# Substitutions in a minibinder against a Larkinella YdhG-like protein

The target is a YdhG-like domain-containing protein from Larkinella.

Target sequence: MTVDEYINRQTPEIHRLLDHIRRLILEAAPRIQEKINWGVPFYSHKGQLCYLNPLRSSEVAVDLCFLRGYELTNAQNVLENRGRRTVRSLVIRAGEVNEELIRELLQEAIQLNETSKEKPATFQRKRD

Starting binder: QAYRQSRAERYLRNRLRRLRQARQGGQLTQEQAEELFDDLIDLAAQIQATQGGQDQQLDQLFDEAQQLAEEAQRRLERRRRRQ

Co-folded model of the target and the binder:
Amino acid sequence: MTVDEYINRQTPEIHRLLDHIRRLILEAAPRIQEKINWGVPFYSHKGQLCYLNPLRSSEVAVDLCFLRGYELTNAQNVLENRGRRTVRSLVIRAGEVNEELIRELLQEAIQLNETSKEKPATFQRKRD
Amino acid sequence: QAYRQSRAERYLRNRLRRLRQARQGGQLTQEQAEELFDDLIDLAAQIQATQGGQDQQLDQLFDEAQQLAEEAQRRLERRRRRQ
């Protein structure tokens, strides 16, 4: 399945939100790799970058998730941890797409991949 | 490396078992499926950083989680159509 096919299967509201965020990701650097991995749109650029996860348990939103999120500064204090070890993410709701913020986060994540390799990690469980 | 994956796999299989039980009782929620998915990806990111490759047992856990998430979504959509 392609990312286009994945997005076309979504409701119109999620489809539009995914298209918007996808455009920002693909514009952030040349030759970003895009594929469906683990059932979601997954992006890489010299390593794992981010993935998009539609959320439907509440109002329409897409979770923009950074795979090396624990290494990002989170200087804007907008990335959620939610008890995860490595992933940090920003929930983006329809009508609340802050393009400048998203571009800043993407640039830091791209810079991280360009300047350092991912380090080995030991599995840890979430705390209850 | 295999022993670390075994502990992680056992932990996530226990979570899957609880969600299957909730499904059988008609109580599986979209929020529960989304939390399991978050945990699976967080685990996969840790494993890929360590091994640099794909794990077939982890892929199987993702397939099971996706099936539960799709079922939870179909239940939510059926409720919305009735309203």

All structures and outcomes here are unverified model predictions, not measurements.

## E to Q at position 35, I to V at 41, Q to M at 46

In binder helix 2, E35 has no steady partner, I41 packs against target W38 and Y51, and Q46 against target R85. The calculation strongly favors this candidate, which becomes the parent sequence. In a shifted pose, Q35 hydrogen-bonds to the target R82 backbone, V41 keeps both aromatic partners, and M46 touches target R85, T86 and A121. The added bond and nonpolar packing may both contribute.

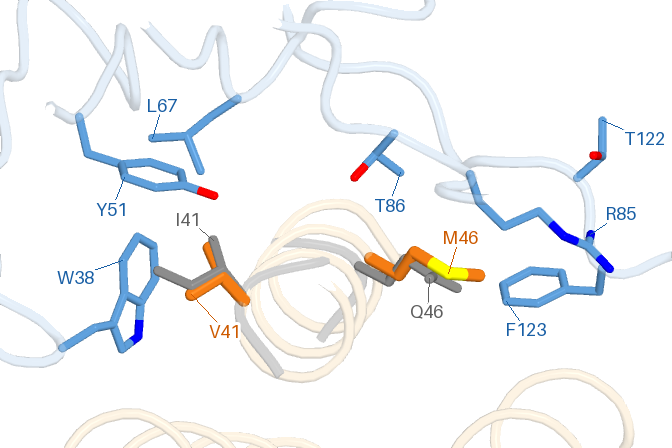
Q to M at 46 and I to V at 41 near target W38, Y51 and R85, with old side chains gray, new ones orange and target residues blue. Only one of the repeated predictions is pictured each time, with dashes for its possible hydrogen bonds; the text follows the consensus of the predictions, so the two can differ.

## E to D at position 34, F to W at 37

In helix 2, binder E34 hydrogen-bonds to target S57 and the R56 backbone, while binder F37 rests on target W38, V40 and N53. The pair ranks far worse and is dropped. No reliable pose emerges. Aspartate may fall short of the loop, or tryptophan may crowd its neighbors.

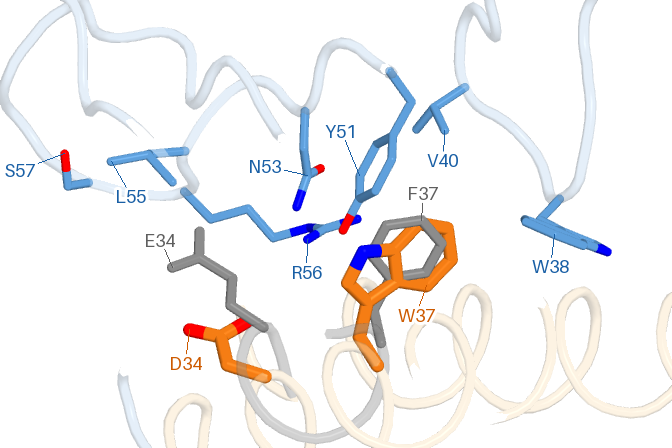
F to W at 37 and E to D at 34, with target V40, N53, R56 and S57.

## Y to I at position 11, Q to Y at 48, R to V at 80

Binder Y11 (helix 1) hydrogen-bonds to target R85, binder Q48 (helix 2) touches the target's own Q48, and binder R80 (helix 3) meets target P54 and R56. These substitutions are expected to hurt badly, so the parent sequence stays. The pose shifts, and only Y48 keeps its partner. Losing hydrogen bonds from positions 11 and 80 may contribute.

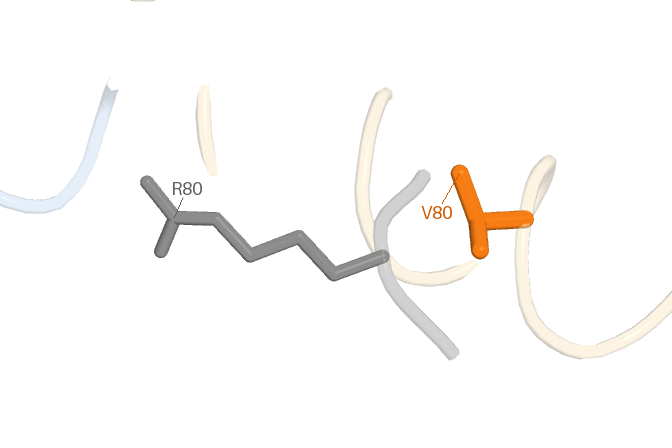
R to V at 80, with the old binder overlaid on the new pose and no target residue close enough to draw.

## Y to W at position 11, M to W at 46

Binder Y11 bonds to target R85, and binder M46 lies against target R85, T86 and A121. The candidate is strongly disfavored by the calculation and set aside. The binder moves, leaving W11 without a steady partner and W46 grazing target T86. Rigid indoles probably follow this loop less well than flexible methionine.

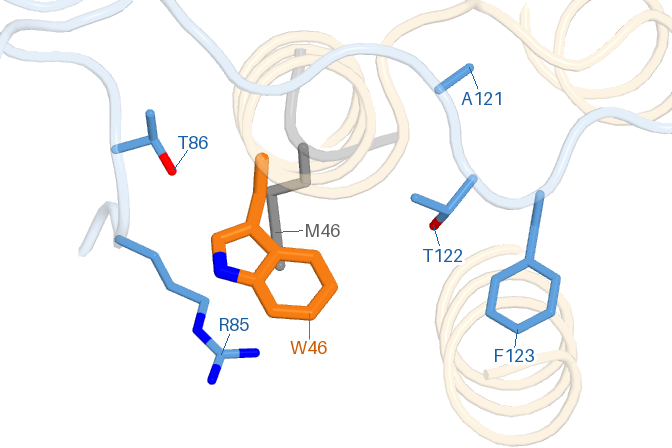
M to W at 46 beside target R85, T86 and A121.

## D to N at position 38, E to F at 70

Binder D38 (helix 2) forms a salt bridge with target R82, despite nearby target D63; binder E70 (helix 3) touches target W38. The change is predicted to impair binding severely and is discarded. The model cannot place the binder confidently, perhaps because neutral asparagine gives up the salt bridge, though F70 could also be responsible.

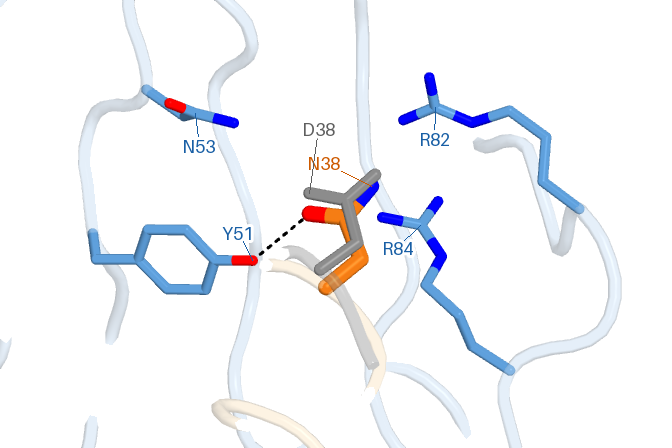
D to N at 38 among target Y51, N53, R82 and R84.

## Q to M at position 30, V to I at 41, E to N at 77

Binder Q30 (helix 2) touches target S57, V41 packs on target W38 and Y51, and E77 (helix 3) skims target Y6 and Q10. This candidate ranks far below the parent sequence, which stands. M30 keeps its partner, N77 has none, and I41 also reaches target F42. The pose shifts and binder Q35 and Q66 lose hydrogen bonds, possibly because the larger isoleucine displaces the helix.

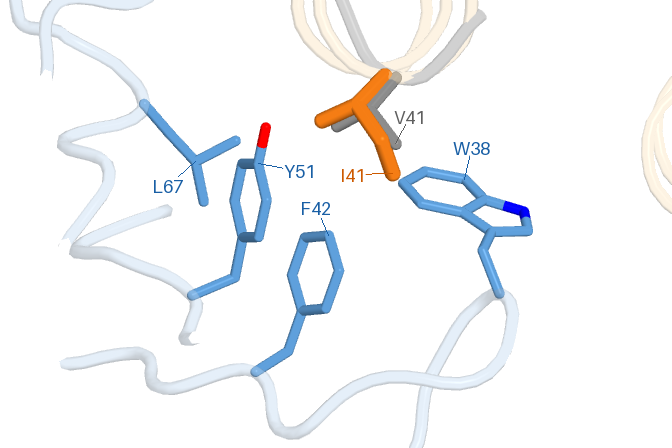
V to I at 41 against target W38, F42 and Y51.

## D to S at position 42, A to Y at 49

In helix 2, binder D42 hydrogen-bonds to the backbone of target R85, T86 and V87, and binder A49 touches target E118. The substitutions are predicted to be very harmful and are not kept. The pose becomes uncertain. Serine probably cannot replace a carboxylate that accepts several backbone hydrogen bonds, and tyrosine adds considerable bulk.

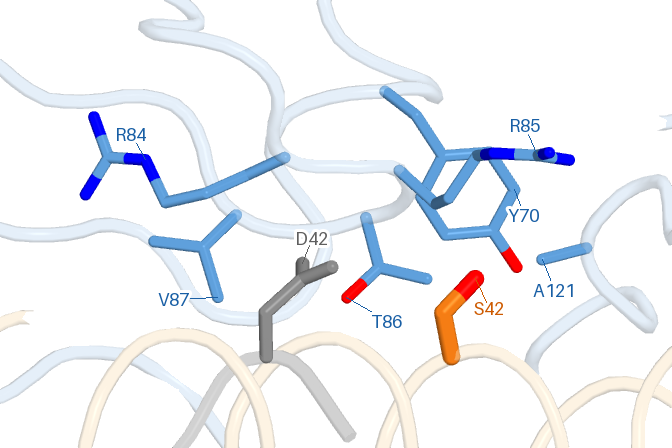
D to S at 42, overlaid on the earlier pose, beside target R85, T86 and V87.

## A to M at position 45, A to L at 49

In helix 2, binder A45 only brushes target Q48, L67 and nearby residues, while A49 touches target E118. The pair is expected to help and enters the parent sequence. M45 packs against target W38, Q48, L67 and T86, and L49 adds target Y70. Longer nonpolar side chains appear to fill space the alanines leave empty.

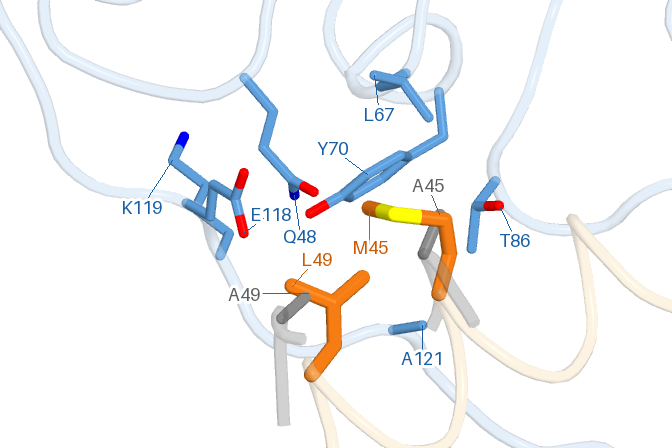
A to M at 45 and A to L at 49, with target L67, Y70, T86 and E118.

## Q to K at position 66, E to A at 77

In helix 3, binder Q66 hydrogen-bonds to target N37 and touches target W38; binder E77 pairs with target R9 and Q10. The calculation heavily disfavors the candidate, leaving the parent sequence unchanged. In a shifted pose, K66 merely grazes target G39 and A77 has no steady partner. The lost salt bridge to R9 is a plausible cause.

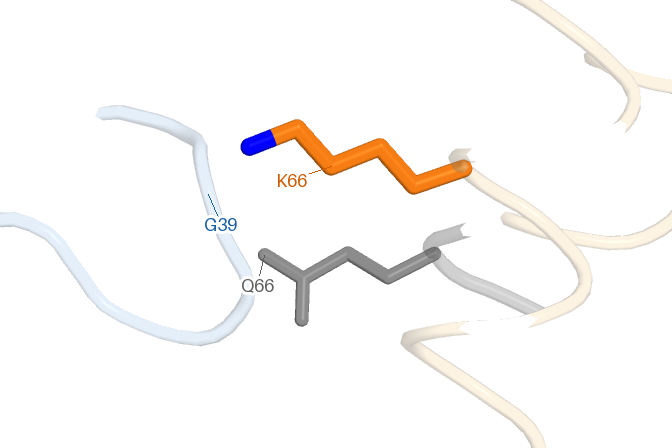
Q to K at 66 near target G39, with the old binder overlaid on the new pose.

## F to Y at position 37, Q to L at 48, L to M at 49

Binder F37 packs on target V40, Y51 and N53, binder Q48 skims target Q48, and binder L49 meets target Y70 and E118. Ranking far worse, this set is dropped. No dependable pose results. A hydroxyl may fit poorly at position 37, but its effect is not isolated.

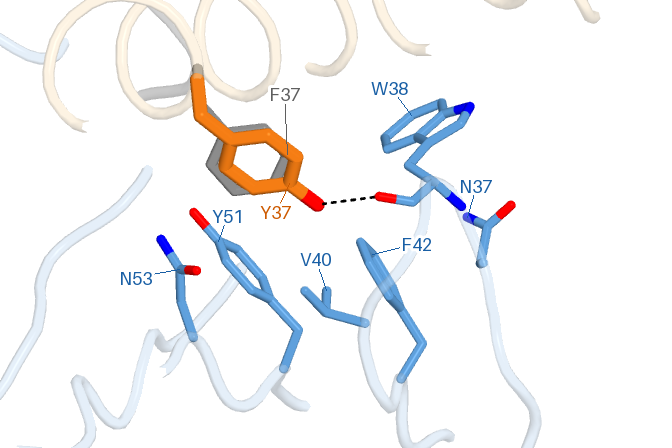
F to Y at 37 among target V40, Y51 and N53.

## L to I at position 12, F to I at 37, E to D at 77

Binder L12 (helix 1) touches target F123, F37 covers target V40, Y51 and N53, and E77 binds target R9 and Q10. The model expects these substitutions to hurt greatly, and none is retained. I12 and D77 lose their partners, and I37 only brushes target W38. Preserving hydrophobicity or charge seems insufficient without the original shape and reach.

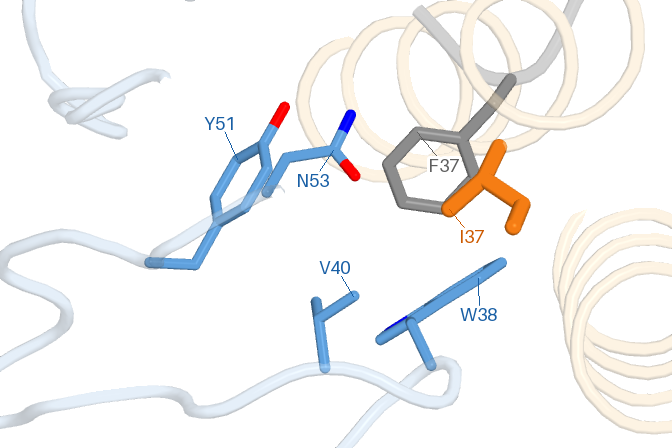
F to I at 37, with target W38, V40, Y51 and N53.

## F to L at position 37, M to F at 45, E to F at 70

Binder F37 lies on the target strands at V40, Y51 and N53, while binder M45 and E70 both touch target W38. A large loss of binding is predicted, so the parent sequence remains. The binder has no trustworthy placement. Leucine may underfill its site, or the new rings may crowd W38.

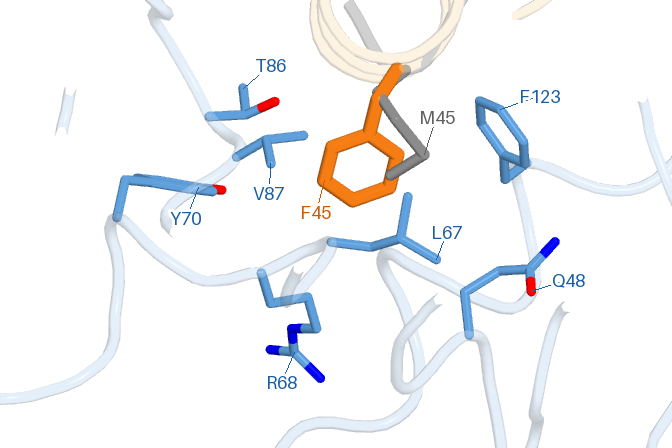
M to F at 45 near target Q48, L67 and T86.

## M to E at position 46, L to A at 49, Q to E at 56

Binder M46 packs against target R85 and F123, L49 against target Y70 and E118, and Q56 (helix 3) has no steady partner. The candidate ranks much worse and is abandoned. The pose shifts, neither glutamate finds a partner, and A49 touches target P120 instead. Lost nonpolar packing likely outweighs any attraction between E46 and target R85.

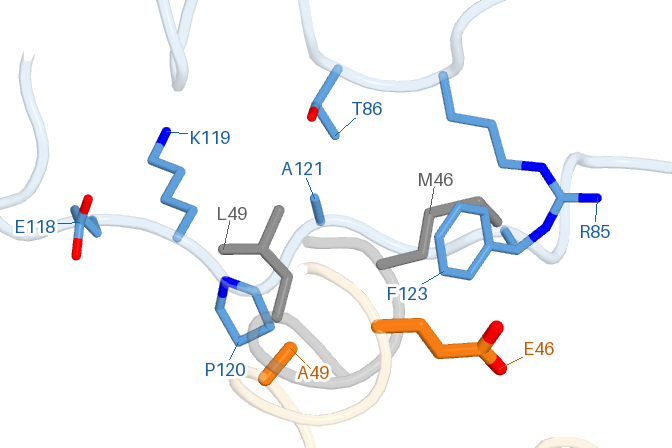
L to A at 49 and M to E at 46, with target R85, E118, P120 and F123.

## R to K at position 7, D to N at 59, Q to K at 66

Binder R7 (helix 1) sits near the like-charged target R125. In helix 3, binder D59 has no steady partner, and Q66 contacts target N37 and W38. These substitutions are predicted to improve binding and join the parent sequence. K7 and N59 make no steady contacts, and K66 keeps both of glutamine's, so lysine can fit here. Reduced repulsion from R125 might help, but the contacts offer no clear explanation.

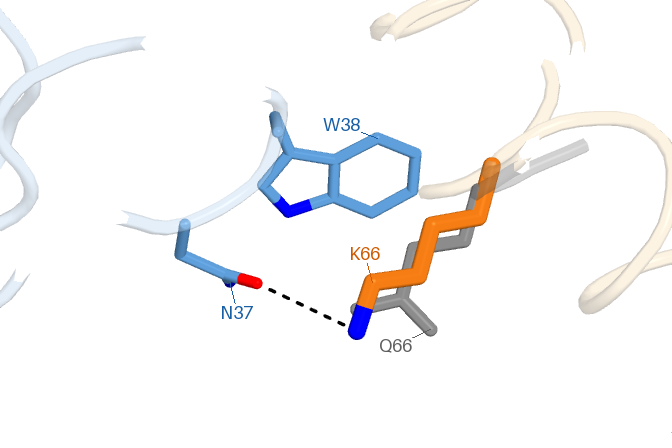
Q to K at 66 beside target N37 and W38.

## A to G at position 44, R to A at 80

Binder A44 (helix 2) packs on target W38, and binder R80 on target P54 and R56. The calculation favors this candidate, making it the parent sequence. G44 only skims W38, A80 still touches R56, and binder Q48 gains a hydrogen bond to target Q48. Removing a positive charge beside R56 may help, although valine also removes it in an earlier, poorly ranked combination.

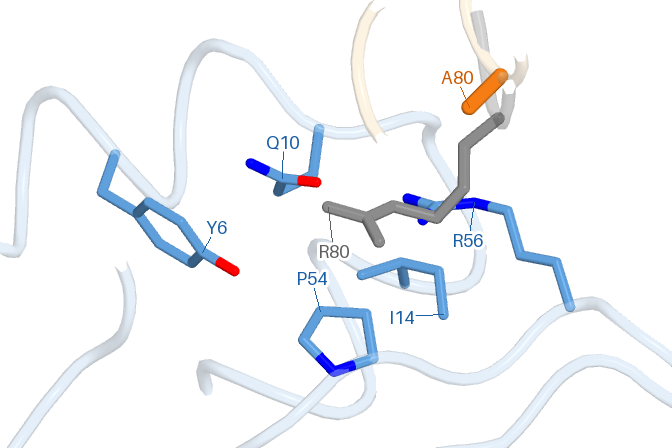
R to A at 80 near target P54 and R56.

## E to N at position 34, Q to D at 48

Binder E34 hydrogen-bonds to the target R56–S57 loop, and binder Q48 to target Q48. The pair is predicted to be highly harmful and is left out. The binder docks differently, with N34 grazing target P120 and A121, and D48 bonding to target Y51 and R84. Losing the glutamate anchor may let the helix relocate.

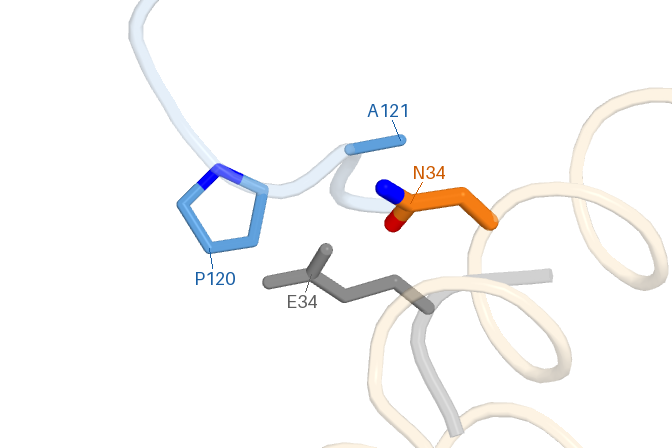
E to N at 34 near target P120 and A121, with the old binder overlaid on the new pose.

## Q to D at position 48, Q to P at 54

Binder Q48 bonds to target Q48, while Q54, in a binder loop, has no steady partner. The result ranks far below the parent sequence and is discarded. No convincing pose forms. Aspartate may be too short for the original bond, and proline may distort the loop.

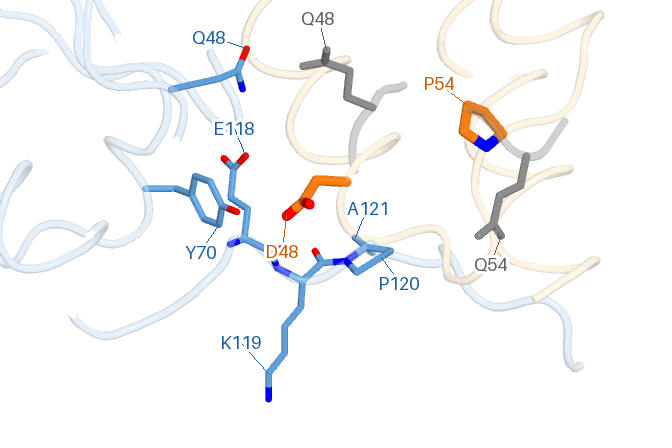
Q to D at 48 and Q to P at 54, overlaid on the earlier pose, with target Q48, Y70 and E118.

## Y to E at position 11, E to N at 34, D to A at 38

Binder Y11 brushes target R85, E34 holds the target R56–S57 loop, and D38 pairs with target R82. The calculation strongly disfavors the set, and the parent sequence stands. The model finds no secure pose, plausibly because two anchoring carboxylates disappear together.

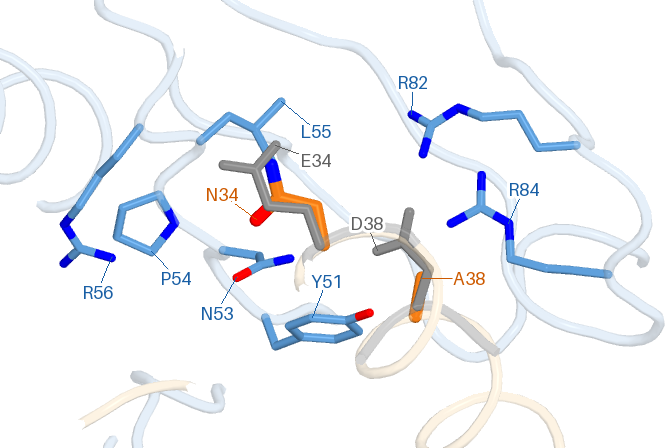
E to N at 34 and D to A at 38, with target L55, R56 and R82.

## What the predictions favor

The best design is the parent sequence completed by G44 and A80, and it ranks far better than the start.

Final binder: QAYRQSKAERYLRNRLRRLRQARQGGQLTQEQAEQLFDDLVDLGMMIQLTQGGQDQQLNQLFDEAKQLAEEAQRRLERRARRQ

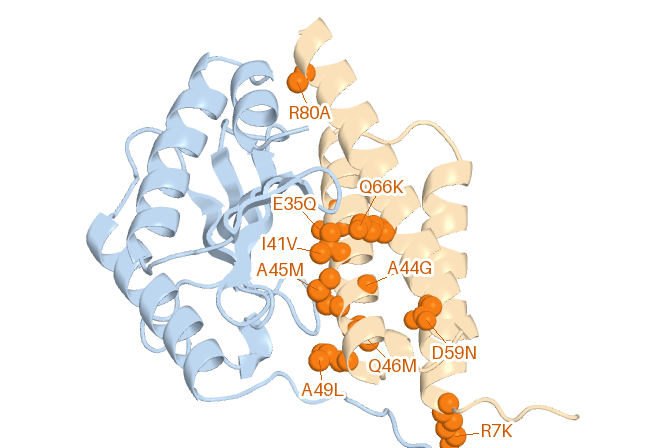
The final complex, with the target pale blue, the binder pale orange and side chains that differ from the start as orange spheres.

Because substitutions come in groups, individual preferences are inferences. Binder helix 2 carries most of the interface, and the predictions favor three acidic anchors there: E34 for the target R56–S57 loop, D38 for target R82, and D42 for the target R85–V87 backbone.

Nonpolar side chains need the appropriate size: binder F37 on target V40 and N53, compact V41 on target W38 and Y51, flexible M45 and M46 toward target L67 and F123, and L49 on target Y70. Binder Q48 offers a neutral hydrogen-bonding group to target Q48. In helix 3, binder F62, K66, A69 and E70 pack around target W38, and E77 supplies a full-length acid for target R9.

The calculations argue against shortening or neutralizing the acidic anchors, replacing binder F37, introducing aromatic rings at binder positions 45, 46, 49 or 70, and placing an acid at binder position 46 or 48.